# Nanobody variants against a Variovorax FHA domain-containing protein

The site on this Variovorax FHA domain-containing protein posed a problem of mixed chemistry. Its strands and an adjoining loop placed tryptophans and an isoleucine beside histidines and charged side chains, so a binder had to cover nonpolar surface while accommodating polar neighbours. All structures and outcomes here were computed, with nothing measured at the bench.

Target sequence: MARLLLMRKNRSPKQIDLSGERTLIGRDASNDVRIDHPRVSRNHVELRVEGTTTWLIDLGSRNGTVVNGHLVKHWALHHGDVVQLGDCTIRFLTRHTHFELPKELALAD

Starting nanobody: QVQLVESGGGLVQAGGSLRLSCAASRYTSSLFVMAWFRRAPGKEREFVAAILWPFGETYYADSVKGRFTISRDHAKNTVSLQMNSLRPEDTAVYYCAILSVNSVGYREEDALYWGQGTRVTVSA

Computed backbone of the complex, before any changes:
Amino acid sequence: MARLLLMRKNRSPKQIDLSGERTLIGRDASNDVRIDHPRVSRNHVELRVEGTTTWLIDLGSRNGTVVNGHLVKHWALHHGDVVQLGDCTIRFLTRHTHFELPKELALAD
Amino acid sequence: QVQLVESGGGLVQAGGSLRLSCAASRYTSSLFVMAWFRRAPGKEREFVAAILWPFGETYYADSVKGRFTISRDHAKNTVSLQMNSLRPEDTAVYYCAILSVNSVGYREEDALYWGQGTRVTVSA
């Protein structure tokens, strides 16, 4: 089951489970994933599932969509891909992967 | 062997219309981008239009926006380019291509397969 990890400055990461064929992401309240930030377009990107692949499609956003450092119009997403919409970062996840510090590093705290 | 066959080129007067077609055979992936490029005399091959095959989203070079329309026919495995309001500067050999799905642009070097091209001549 695909998931998004939404990371915003000075906020706790938010996990969002993807449950449908299409997921709209944007600032407007009508989006499935709402990101209320001035640099995110009202309707910024759409995620569409085809087979086992999730496609990201930029919907003509004002500031563009960046995937793994590249400005894109569309992208076939893979596990771990990093998507930037304005100042917001989204990580695409297709398997359960723990985002915890390794136990040896956690003890060093 | 993947084959792309273009058709529909010809001579047309400025302001006229032409419809190009591209039939794809033996390409088995559902995850691809179909595109049109063109090469004008004395110039490099340039992007014209693209369509994201699974979903039908379309993309255009600025020079053709509002005049050209790319479309697809899933059943026939074809893509078309409707060219309206043609200008003499649209004169070129037009090429159909299949592009890599994760390209960072619609560049000539992102093409995996090319057709042989069809000539479009727009007279003043």
């Amino acid at each position: 089951m695909a998931r998004l990890l939404l990371m915003r400055k000075n906020r706790s990461p938010k996990q969002i489970d993807l449950s449908g064929e299409r997921t709209l992401i944007g600032r407007d309240a009508s989006n499935d994933v709402r990101i209320d930030h001035p640099r995110v377009s009202r309707n910024h990107v759409e995620l569409r599932v085809e087979g086992t692949t999730t496609w990201l499609i930029d919907l003509g956003s004002r500031n563009g969509t960046v995937v793994n450092g590249h400005l894109v119009k569309h992208w076939a997403l893979h596990h771990g891909d990093v998507v930037q919409l304005g100042d917001c970062t989204i990580r695409f996840l297709t398997r359960h992967t723990h985002f915890e510090l390794p136990k040896e590093l956690a003890l060093a705290d | 062997q993947v084959q792309l066959v273009e058709s529909g080129g010809g001579l047309v007067q400025a302001g006229g219309s032409l419809r190009l077609s591209c039939a794809a055979s033996r390409y088995t992936s559902s995850l691809f981008v179909m595109a049109w490029f063109r090469r004008a005399p004395g110039k490099e091959r340039e992007f014209v239009a693209a369509i994201l095959w699974p979903f039908g989203e379309t993309y255009y070079a600025d020079s053709v926006k509002g005049r050209f329309t790319i479309s697809r026919d899933h059943a026939k495995n074809t893509v078309s380019l409707q060219m309206n309001s043609l200008r003499p500067e649209d004169t070129a050999v037009y090429y159909c291509a299949i592009l890599s799905v994760n390209s960072v642009g619609y560049r000539e070097e992102d093409a995996l397969y090319w057709g042989q091209g069809t000539r479009v001549t727009v007279s003043a």

Numbering is sequential along each chain rather than by an antibody scheme, and residues belong to the nanobody unless marked as the target's. Each design was built on and compared with the reference, meaning the best design up to that point.

## Design 1: V101P

V101 in CDR3 rested against target W55. With proline, predicted affinity rose sharply, and this design became the reference. P101 kept that contact, reached target A76 and made a backbone hydrogen bond to target H74, while P54 also met target W55. Proline may have held the loop in a shape suited to the strand.

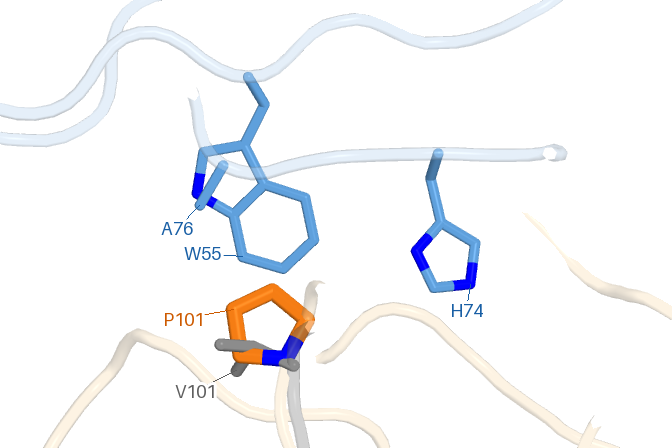
V101P is shown with the old side chain gray, the new one orange, and target W55, H74 and A76 blue. Dashes in these pictures mark polar contacts in a single prediction; a bond that most other predictions lack is treated as absent in the text.

## Design 2: S103V

S103 in CDR3 only grazed target H74. Valine gave a better predicted binder and was carried forward. It lay lightly against target V72, H74 and W75, so the gain may have come from a little nonpolar cover or a less flexible loop.

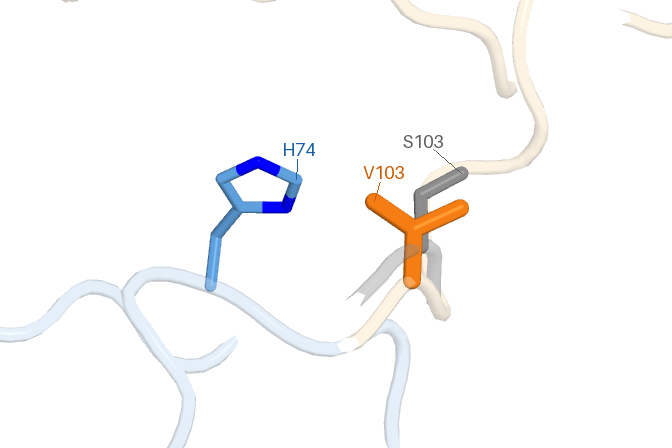
S103V is shown beside target H74.

## Design 3: N102G

N102 in CDR3 lay against target W75 and A76 and hydrogen-bonded to the latter's backbone. Glycine brought a large predicted loss. The nanobody could no longer be placed reliably, plausibly because the edit removed that bond and loosened the loop.

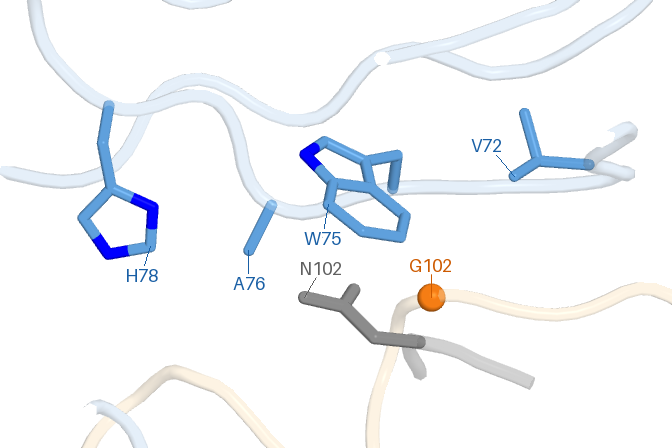
N102G is shown with target V72, W75, A76 and H78.

## Design 4: F32A

F32 in CDR1 made only glancing contact with target W55. Alanine left predicted affinity about level and was not kept. The glancing contact persisted and V33 settled against the same tryptophan, suggesting that the phenyl ring was dispensable.

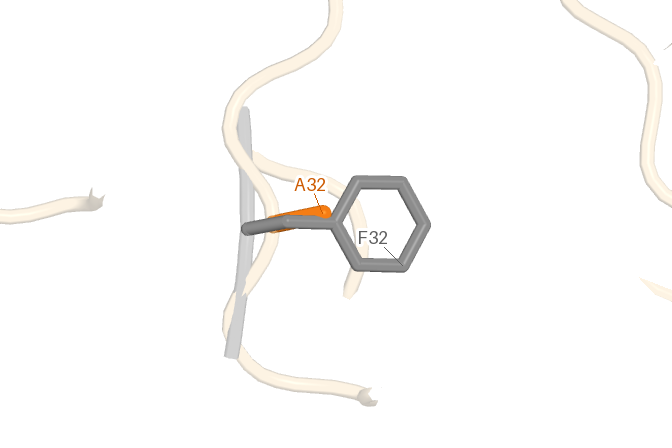
F32A is shown with no target residue close enough to draw.

## Design 5: S30K

S30 in CDR1 brushed target E50. The lysine design performed much like the reference in silico and was set aside. L31 gained contact with target E50, but K30 still only brushed it, apparently too peripheral to form a useful charge pair.

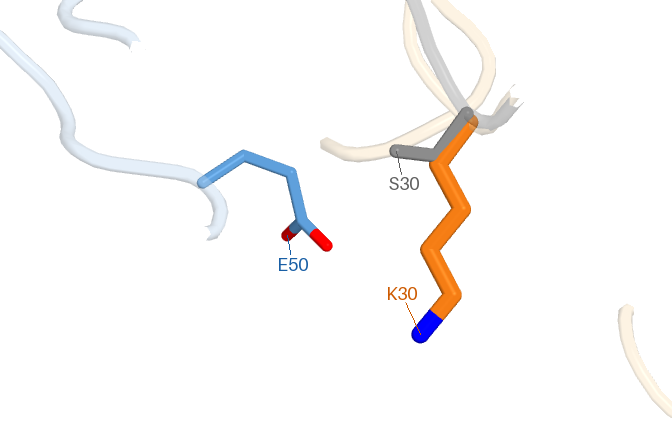
S30K is shown near target E50.

## Design 6: L31W

L31 in CDR1 sat against target T53 and W55. Tryptophan made a poorer predicted binder. It kept both contacts and reached target L101, but F55 lost its contact with target V49. The bulkier ring may have disturbed the neighbouring fit.

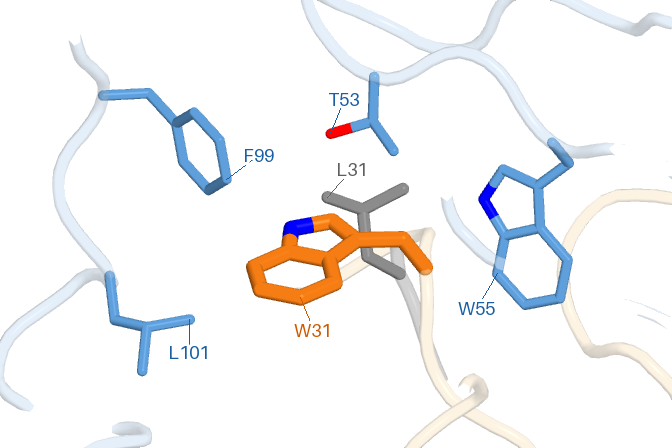
L31W is shown with target T53, W55, F99 and L101, the old binder laid onto the new pose.

## Design 7: F55S

F55 in CDR2 spanned target R48, V49, E50, W55 and I57. Predicted affinity fell steeply with serine, and no dependable binding arrangement emerged. A small polar side chain probably could not replace the ring's broad cover of these strands.

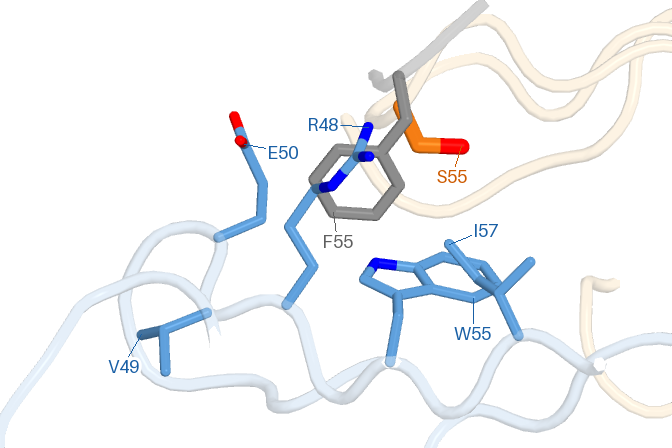
F55S is shown with target R48, V49, E50, W55 and I57.

## Design 8: V33E

V33 in CDR1 lay just within reach of target H74. The glutamate design underperformed badly in silico, and its position on the target was uncertain. The faint original contact did not explain this, though a charge may have been costly in a sheltered spot.

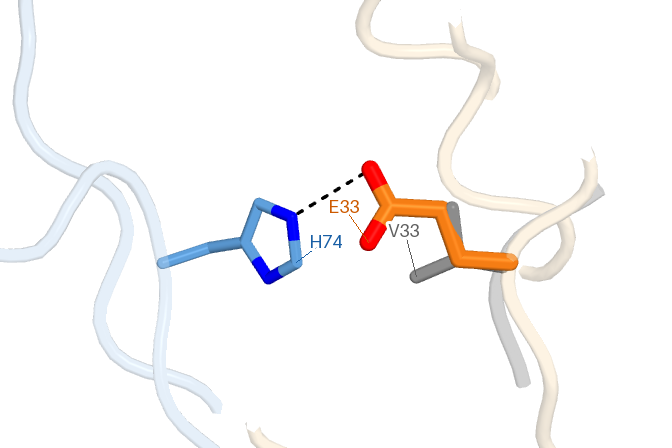
V33E is shown beside target H74.

## Design 9: N102H

Histidine replaced N102, the hydrogen-bond partner of the target A76 backbone. A large predicted loss followed, with no trustworthy model of the complex. Although histidine can donate a hydrogen bond, its ring may have lacked the required geometry.

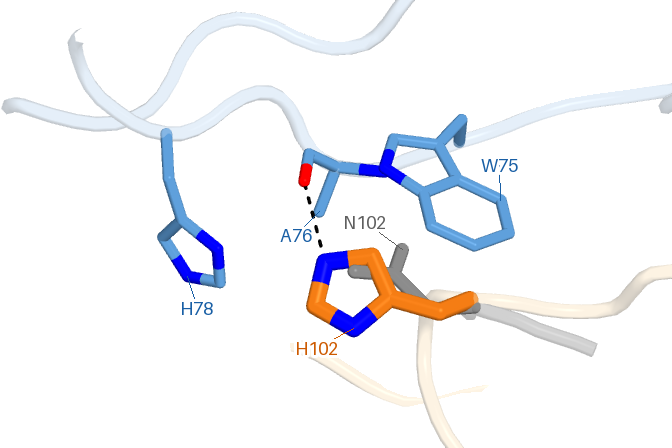
N102H is shown with target W75, A76 and H78.

## Design 10: N102Y

Tyrosine took the place of N102 beside target W75 and A76. This was a far poorer predicted binder, without a reliable placement. The large ring was probably unable to reproduce the amide's close approach to the strand.

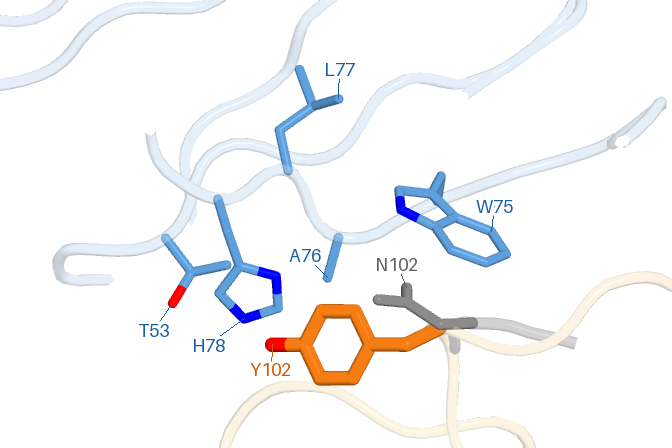
N102Y is shown laid onto the earlier design's pose, with target T53, W75, A76, L77 and H78.

## Design 11: N102L

N102, still against target W75 and A76, was changed to leucine. Predicted affinity dropped heavily, and the binding mode was again unresolved. Because leucine is close to asparagine in size, this pointed to a need for the amide's hydrogen bonding.

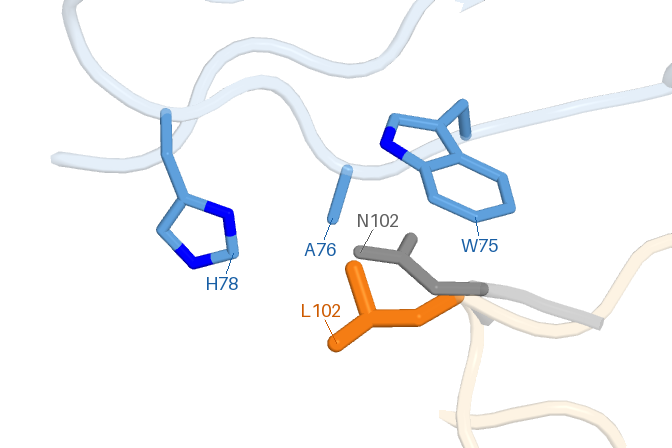
N102L is shown laid onto the earlier design's pose, with target W75, A76 and H78.

## Design 12: E57D

E57 in CDR2 leaned on target I57 in the reference, although in the starting design it had also paired with target R48 and lain near the like-charged target E46. The aspartate design outperformed the reference in silico and replaced it. D57 formed a salt bridge with target R48, while both it and L52 drew away from target I57. The shorter side chain probably positioned the same charge more favorably.

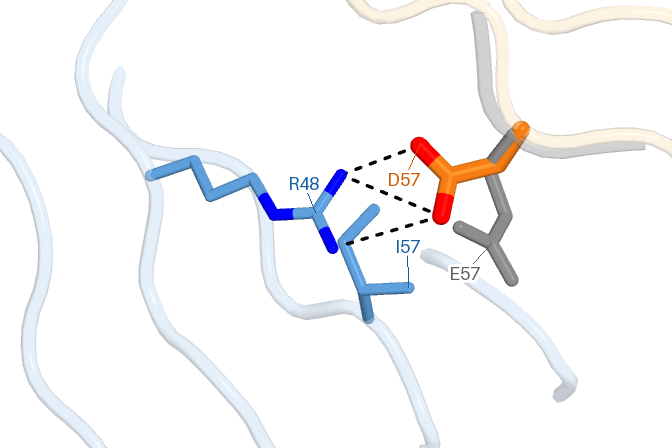
E57D is shown with target R48 and I57.

## Design 13: F32S

Serine replaced F32 at the fringe of target W55. Predicted affinity was essentially unchanged, and the reference stood. S32 remained marginal, V33 closed onto target W55 and H74, and P101 lost its backbone hydrogen bond to target H74. These shifts may have offset one another.

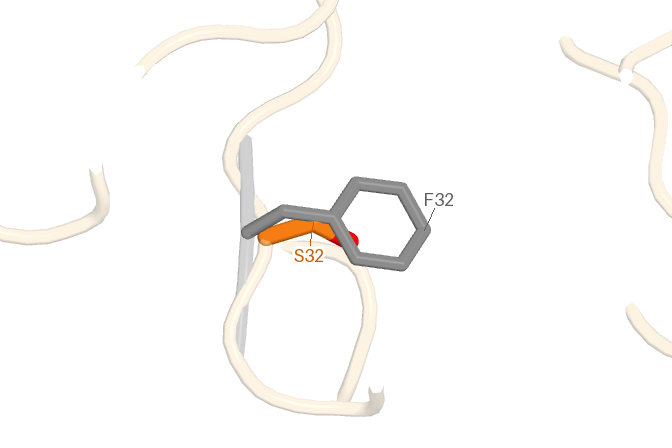
F32S is shown with no target residue in drawing range.

## Design 14: F55I

F55, which now covered target R48, E50 and W55, was changed to isoleucine. The predicted loss was large. I55 touched the same residues plus target I57, so lost partners at this position were not the explanation, although P54 parted from target E50. A flat ring may have suited the surface better than a branched chain.

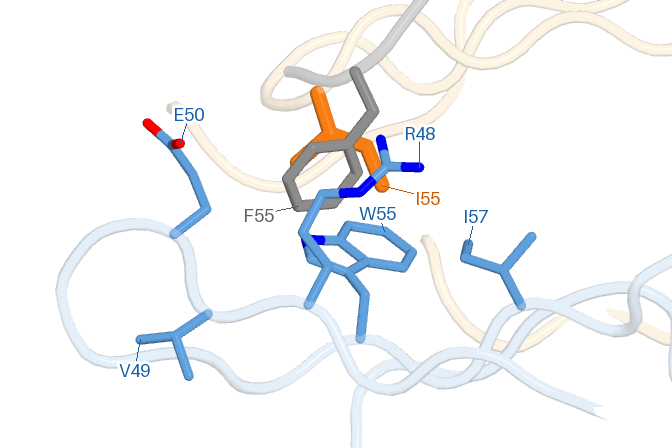
F55I is shown with target R48, V49, E50, W55 and I57.

## Design 15: L31I

L31, against target T53 and W55, was exchanged for its isomer isoleucine. There was no clear predicted gain or loss, so leucine stayed. Both contacts survived, suggesting that size mattered more than branching here.

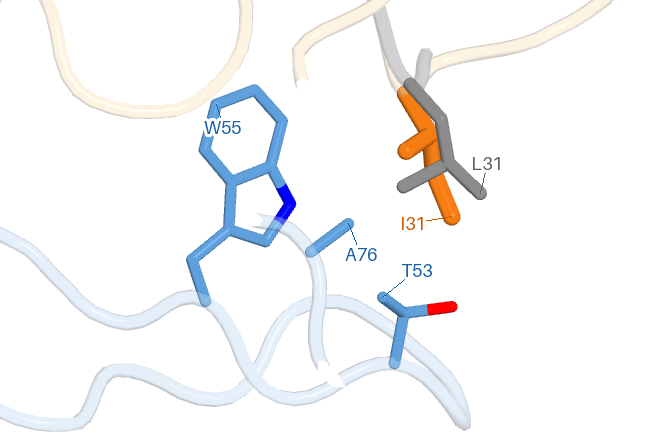
L31I is shown with target T53, W55 and A76.

## Design 16: F32Y

Tyrosine added a hydroxyl to F32, which skimmed target W55. The design roughly matched the reference in silico and was not adopted. Y32 was equally marginal, consistent with a position that contributed little to the interface.

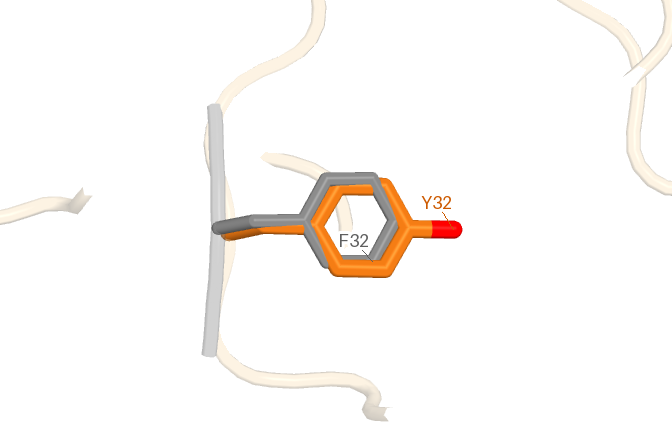
F32Y is shown with no target residue near enough to include.

## Design 17: Y106Q

Y106 in CDR3 pressed against target H74 and hydrogen-bonded to it. Glutamine produced a much poorer predicted binder that could not be placed with confidence. Its flexible amide probably could not supply both the ring surface and a well-positioned polar group.

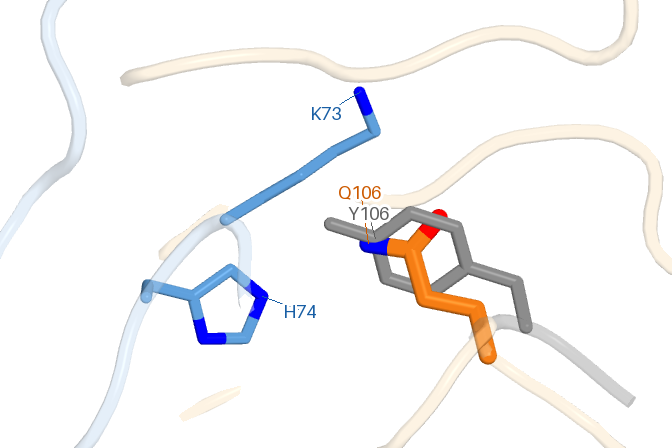
Y106Q is shown with target K73 and H74.

## Design 18: F55T

Threonine replaced F55 over target R48, E50 and W55. Predicted affinity fell far below that of the reference. T55 kept the same neighbours, so the contacts alone gave no reason, but the result fitted a preference for a broad aromatic face.

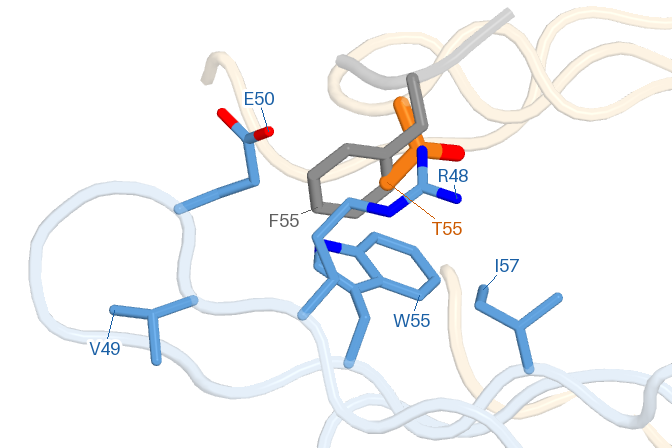
F55T is shown with target R48, V49, E50, W55 and I57.

## Design 19: V103P

V103 lightly touched target V72, H74 and W75. With proline, the design underperformed by a wide margin in silico. P103 sat more closely against target H74, but P101 lost its backbone hydrogen bond to that residue and its contact with target A76. Proline here probably bent the loop out of register with the strand.

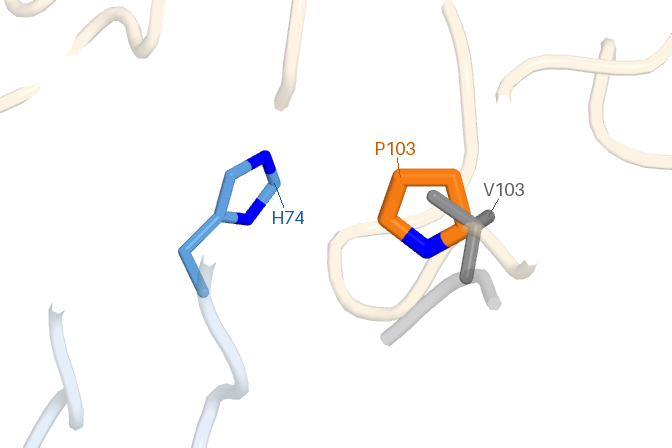
V103P is shown with target H74, the old binder laid onto the new pose.

## Final design: V101P+S103V+E57D

Design 12 was the best overall. It was a far better predicted binder than the starting nanobody, and its interface was modelled with confidence.

Final sequence: QVQLVESGGGLVQAGGSLRLSCAASRYTSSLFVMAWFRRAPGKEREFVAAILWPFGDTYYADSVKGRFTISRDHAKNTVSLQMNSLRPEDTAVYYCAILSPNVVGYREEDALYWGQGTRVTVSA

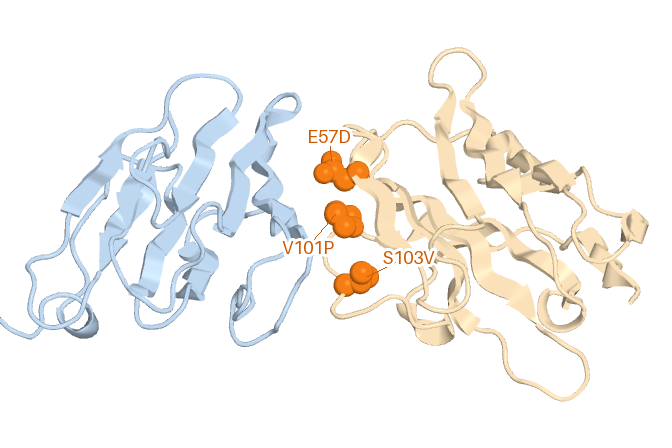
The final complex is shown with the target pale blue, the binder pale orange, and the V101P, S103V and E57D side chains as orange spheres.

## What this target wants from a binder

The predictions favored a CDR3 that met the target strand from H74 to A76 through hydrogen bonds and close packing. That meant proline at binder position 101, asparagine at 102, valine over serine at 103, and tyrosine at 106. In CDR2, they favored phenylalanine at 55 across target R48, E50 and W55, and the shorter acid, aspartate, at 57 beside target R48. L52, P54, Y59 and V104 also lined the interface but were never varied.

CDR1 was more permissive: position 31 accepted either leucine or isoleucine, position 32 took small or aromatic residues, and lysine at 30 made little difference. The predictions argued against tryptophan at 31, glutamate at 33, proline at 103, and giving up the N102 amide or the rings of F55 and Y106. Reaching an additional target residue did not by itself raise predicted affinity, which appeared to depend more on side-chain shape and the placement of polar groups.